# Refining a Minibinder Against a Bacterial Cyclic Nucleotide-Binding Domain Protein

The target is a cyclic nucleotide-binding domain-containing protein from Bacteria.

Target sequence: MVTINDLKKILILRDFTNPMLEELQPLVQSRECNEREIIFNENDPAELFYMLKRGKILLEVEISPRVMMSLGSIKYGNSFGWSALSAADRTHKSNALCTEPSEIFFVPGAEFMQILDRHPEGYKVMKNIFTIFKRRLERRTVQLINVIRNYPEMKELVEE

Starting binder, a 92-residue minibinder: SDARDAARDAILEELDRYEEDGDEVDYDSVFILGLDIEEDEDGESVAIDFGVPMDGMFKTGEVDIPAELADELDDLDDISERVKSEARERIR

The structures and the effects described here are all computed, judged at the modelled binding interface, and none has been measured.

## Strand 1 beside the target helix at Q143 to N150

Step 1 is F31Y. In the starting design, F31 sits on the binder's first strand and packs against the target's N150 and Y151. The mutation keeps the aromatic ring and adds a hydroxyl. It comes out ahead in the prediction, so Y31 is carried forward into the incumbent. Y31 keeps both packing contacts, and its backbone now hydrogen-bonds to Y151, as do the backbones of the binder's S29 and G51. A plausible reason is that tyrosine keeps the ring's packing while its polar group suits the mixed surroundings of N150 and Y151.

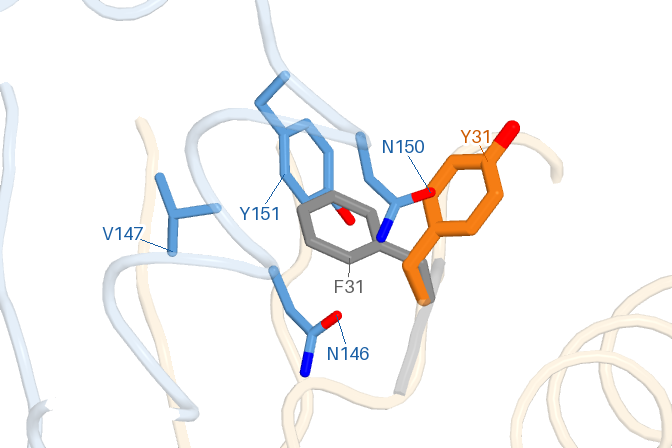
Close-up of F31Y, with the old side chain in gray, the new one in orange and the target's N146, V147, N150 and Y151 in blue. The close-ups each come from a single predicted structure, whose polar contacts are dashed; the text follows the consensus of the predictions, so the two can differ.

Two residues along the same strand, L33 packs on the target's Q143, N146 and V147, and its backbone hydrogen-bonds to N146. Step 2, L33G, removes the side chain entirely. Predicted affinity falls sharply, and the incumbent stays as it was. G33 keeps the backbone bond to N146 but none of the packing, and the backbone bonds from S29 and Y31 to Y151 disappear as well. The likely cause is the lost hydrophobic bulk, which a backbone bond alone doesn't replace.

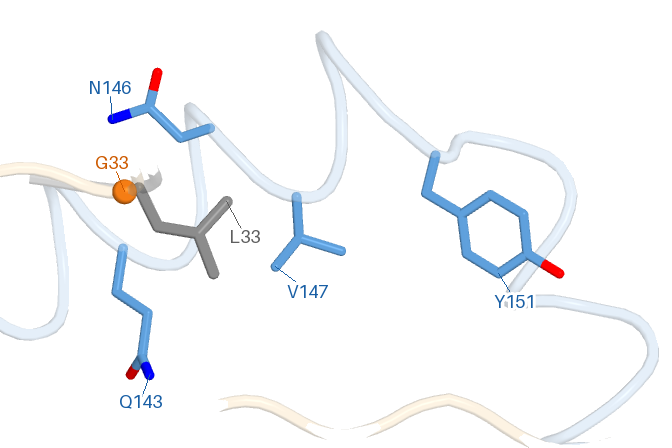
Close-up of L33G, with the target's Q143, N146, V147 and Y151.

## Around Q143, from strand 2 to strand 3

Step 3 turns to strand 2, where D49 forms salt bridges with the target's R139 and R140. D49Q keeps a polar side chain but removes the negative charge. The change is computed to be strongly unfavorable, and D49 remains. Q49 packs on Q143 instead, while the backbone bonds from S29 and Y31 to Y151 are lost. A neutral amide can't form a salt bridge with two arginines, which probably explains much of the drop.

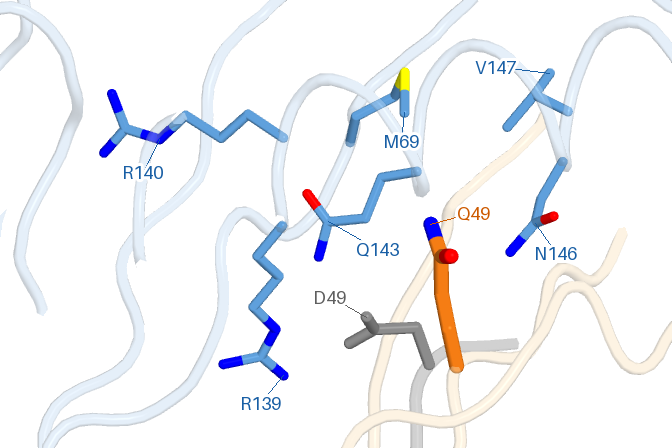
Close-up of D49Q, with the target's M69, R139, R140, Q143, N146 and V147.

Step 4 returns to L33, still packed on Q143, N146 and V147, and tests a larger side chain with L33F. This is predicted to be highly deleterious, and leucine is kept. The model can't place F33 with confidence, so its contacts are unknown. Since glycine also fares badly here, one inference is that this spot suits a side chain of about leucine's size.

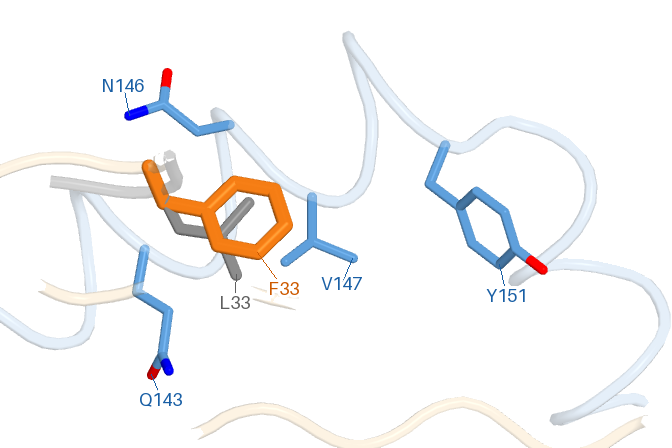
Close-up of L33F, with the target's Q143, N146, V147 and Y151.

On strand 3, T60 pairs with the target's M68 backbone to backbone, packs on M69, and hydrogen-bonds through its side chain to the backbone of S70. Step 5, T60S, keeps the hydroxyl and drops a methyl group. The mutant falls behind the incumbent, though not drastically, and T60 stays. S60 shows the same contacts as T60, so they don't explain the result; the missing methyl is the only obvious suspect.

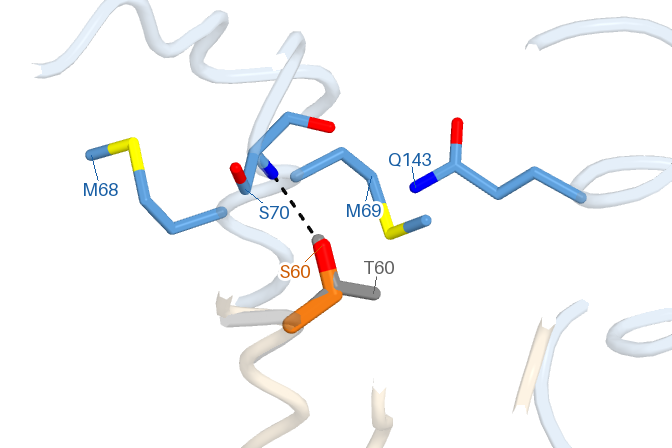
Close-up of T60S, with the target's M68, M69, S70 and Q143.

Step 6 pairs L33F with V52I. L33 has the packing already described, while V52, on strand 2, makes only slight contact with the target's Y151. Together they are predicted to destabilize the complex severely, and neither is kept. Neither new side chain has a reliable modelled position. The result resembles that of L33F alone, so the slightly larger isoleucine offers no visible rescue.

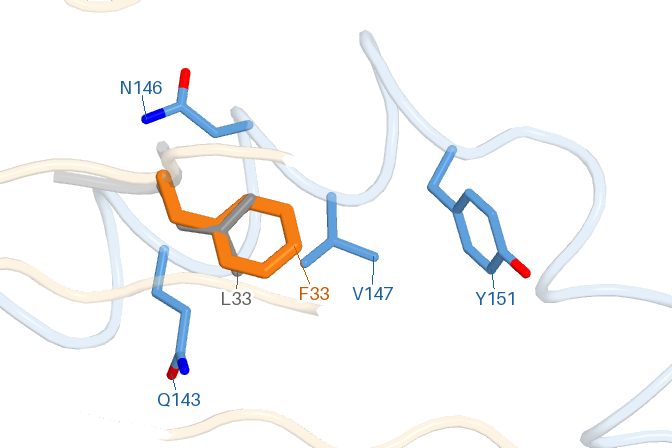
Close-up of L33F, made together with V52I, with the target's Q143, N146, V147 and Y151.

## Strand 3 against V67 and M69

In step 7, E38P and F58Y arrive together. E38, on strand 1, forms salt bridges with the target's K75 and R139. F58, on strand 3, pairs through its backbone with R66 and M68 and packs on V67, M69, Y151 and M154. The pair is predicted to be deleterious, by a clear but not extreme margin, and the incumbent is unchanged. Y58 retains most of its contacts, trading M69 for V147. P38 loses both salt bridges, and nearby E39 loses its contacts with L11 and R14. Proline's lack of charge may matter, but the two mutations were never separated.

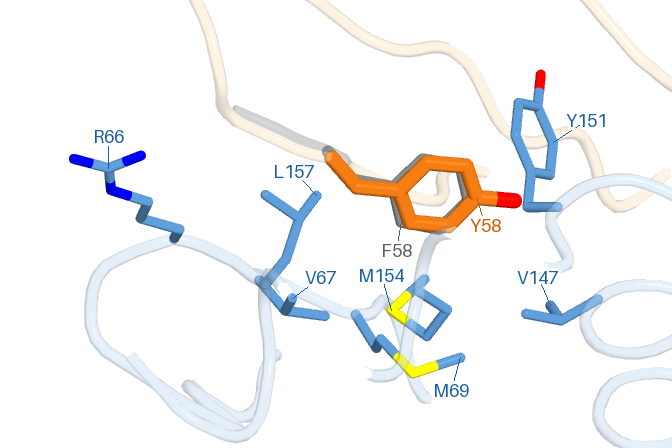
Close-up of F58Y, made together with E38P, with the target's R66, V67, M69, V147, Y151, M154 and L157.

Step 8 combines D40S with F58E. D40, in the loop after strand 1, packs on the target's K75; F58 occupies the largely hydrophobic patch just described. Predicted affinity drops heavily, and both original residues stay. The model gives no dependable position for S40 or E58. A charged glutamate is a poor match for V67, M69 and M154, a reasonable suspicion that this paired test can't confirm.

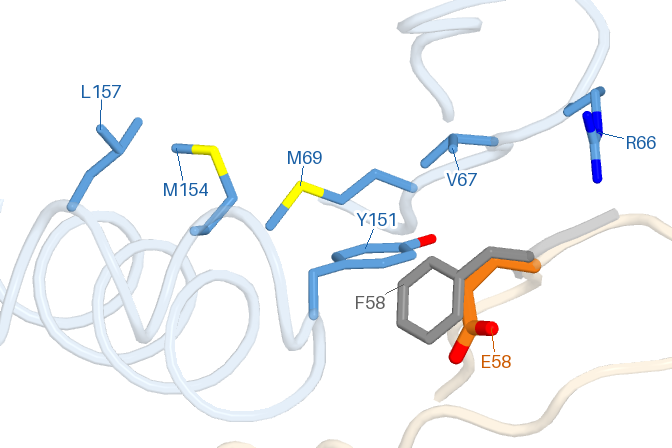
Close-up of F58E, made together with D40S, with the target's R66, V67, M69, Y151, M154 and L157.

## The end of strand 1 and its loop, near R14 and Y76

L33F appears again in step 9, now with E41L. E41 lies in the loop after strand 1, where it packs on the target's K9 and Y76 and pairs with Y76 backbone to backbone. The combination lands far behind the incumbent, which is retained. This time F33 is placed, packing on N146 and V147 and keeping its backbone bond to N146, but without Q143. L41 gains contacts with L11 and G77, yet the S29 and Y31 backbone bonds to Y151 vanish. Extra contact in the loop evidently doesn't compensate, and phenylalanine's size remains a likely problem.

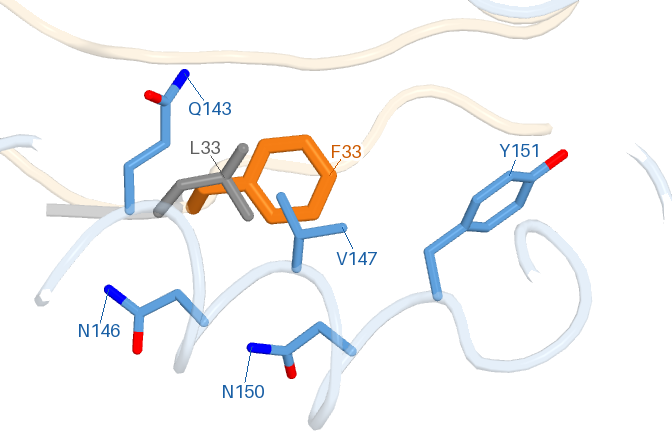
Close-up of L33F, made together with E41L, with the target's Q143, N146, V147, N150 and Y151.

Step 10 brings E39M and P53N. E39, near the end of strand 1, packs on the target's L11, forms a salt bridge with R14, and hydrogen-bonds through its backbone to N78. P53, on strand 2, packs on Y151. The double mutant is computed to be very unfavorable, and both residues revert. M39 only grazes N78, N53 has no lasting contact, and Y31 loses its hold on Y151. Methionine can't pair with R14's charge, but the shares of the two mutations are unknown.

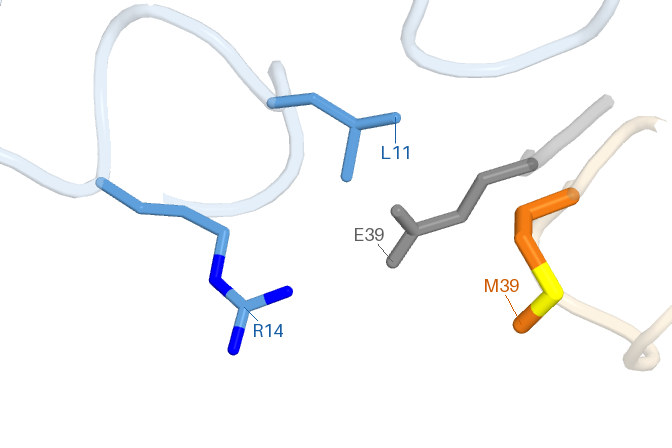
Close-up of E39M, made together with P53N, with the target's L11 and R14.

Step 11 isolates position 39 with E39Q, nearly the same size as glutamate but uncharged. It is predicted to be deleterious, plainly though less severely than the previous pair, and E39 stays. Q39 keeps its backbone bond to N78 but loses L11 and the salt bridge with R14. The missing negative charge is the most likely reason.

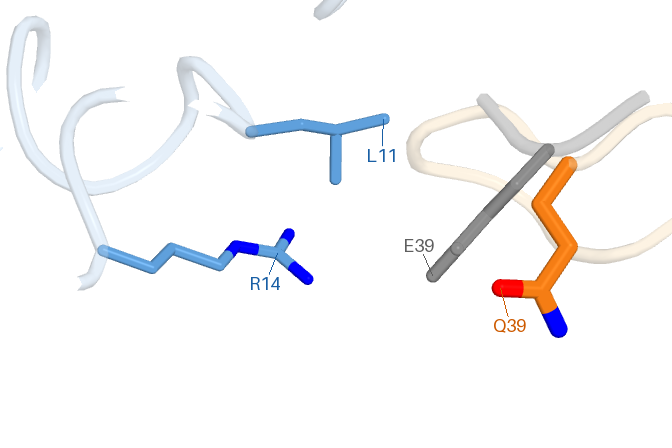
Close-up of E39Q, with the target's L11 and R14.

In step 12, R17F joins E41M. R17, on the binder's first helix, has no lasting target contact, while E41 still touches K9 and Y76. The prediction puts this pair far below the incumbent, which carries on unchanged. F17 packs on E35, R36 and T99, and M41 reaches K9, L11, R14 and Y76. These gains accompany the loss of the S29 and Y31 backbone bonds to Y151, but the contacts don't settle why the penalty is so large.

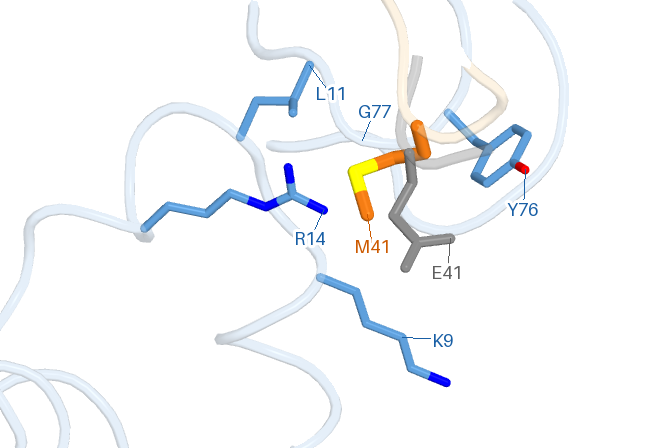
Close-up of E41M, made together with R17F, with the target's K9, L11, R14, Y76 and G77.

Step 13 changes the loop with D40S and E41G together. D40 packs on K75, and E41 packs on K9 and Y76 while pairing with Y76's backbone. The pair is predicted to stabilize the complex, a plain gain, and both S40 and G41 enter the incumbent. S40 makes only light contacts, and G41 gives up its side-chain packing but keeps the backbone pairing with Y76. Perhaps small residues simply fit this loop better; which of the two matters more is unresolved.

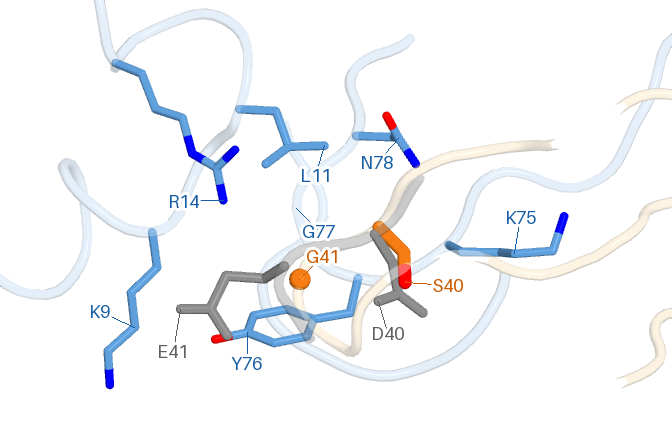
Close-up of D40S and E41G, with the target's K9, L11, R14, K75, Y76, G77 and N78.

## Strands 2 and 3, from R139 to R66

Step 14 couples I32M with D49W. I32 only brushes the target's N146 and N150, whereas D49 bridges R139 and R140. The result is a large predicted loss, and both original residues remain. M32 behaves much like I32. W49 packs on R139 and Q143 but has no charge to offer the arginines, and the backbone bonds from S29, Y31 and G51 to Y151 are gone. As with D49Q, losing the acid is the likeliest cause.

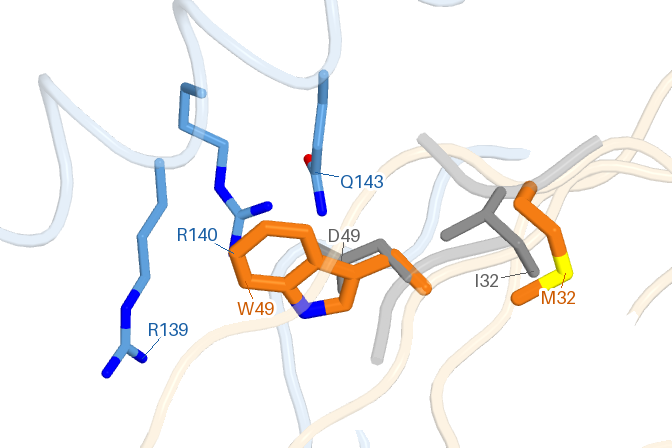
Close-up of I32M and D49W, with the target's R139, R140 and Q143.

Next, step 15 introduces P53M and K59R. P53 packs on Y151, and K59, on strand 3, lightly touches M68. The pair is predicted to be beneficial by a plain margin, so M53 and R59 are carried forward. M53 now packs on L157, and R59 forms a salt bridge with E60. Hydrophobic packing and opposite charges both suit these partners, though the test can't divide the benefit between them.

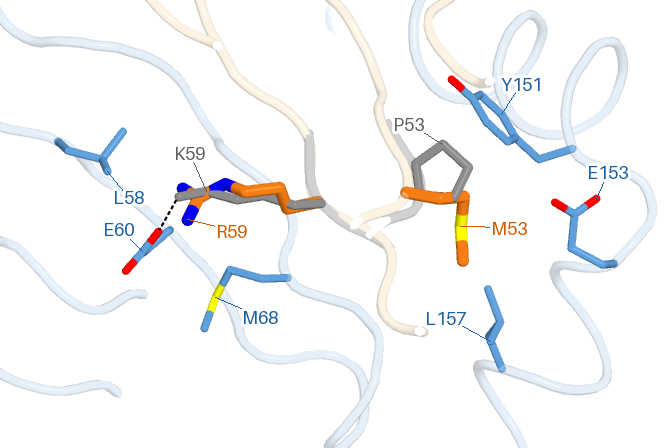
Close-up of P53M and K59R, with the target's L58, E60, M68, Y151, E153 and L157.

Step 16 tests V30K with G56W. V30, in the loop before strand 1, barely meets Y151; G56, in the loop before strand 3, hydrogen-bonds through its backbone to R66. Predicted affinity falls steeply, and the incumbent stands. K30 changes little in contact, but W56 loses the bond to R66 and only skims R66 and L157, while F58 loses V67. Tryptophan's bulk may disturb this loop, although V30K can't be excluded as a contributor.

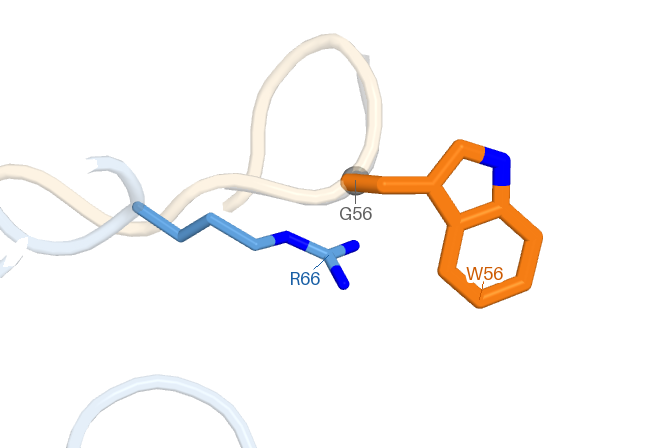
Close-up of G56W, made together with V30K, with the target's R66.

The overall best is therefore the incumbent from step 15, carrying F31Y, D40S, E41G, P53M and K59R. It is predicted to be far better than the starting design.

Final binder: SDARDAARDAILEELDRYEEDGDEVDYDSVYILGLDIEESGDGESVAIDFGVMMDGMFRTGEVDIPAELADELDDLDDISERVKSEARERIR

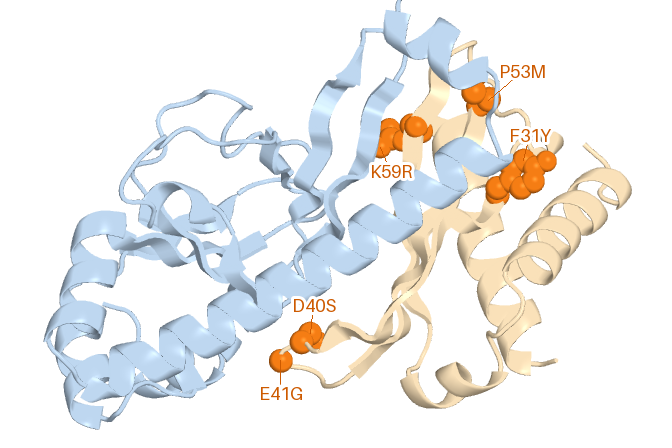
The whole final complex, with the target in pale blue, the binder in pale orange, and the side chains that differ from the start as orange spheres.

## What this target wants from a binder

The predictions favor a hydrophobic center flanked by acids. At position 33, leucine suits Q143, N146 and V147; glycine and phenylalanine both fare far worse. Position 31 favors an aromatic, with tyrosine ahead of phenylalanine. F58 covers V67, M69, V147, Y151 and M154, and replacing it looks unwise, although both tests there included a second mutation.

The target's basic residues call for negative charge. D49 faces R139 and R140, and E39 faces R14; the neutral glutamine is unfavorable at each. E38 probably helps through K75 and R139, but its only test was shared. At position 60, threonine is favored over serine, for reasons the contacts don't show.

Near Y76, the small pair S40 and G41 is favored, while leucine or methionine at 41 appeared only in losing combinations. M53 and R59 are favored together, near L157 and E60. Bulk at position 56 is best avoided, with the caution that it was tested alongside V30K. Finally, new contacts are no guarantee: several strongly unfavorable steps gained some while losing the backbone bonds to Y151.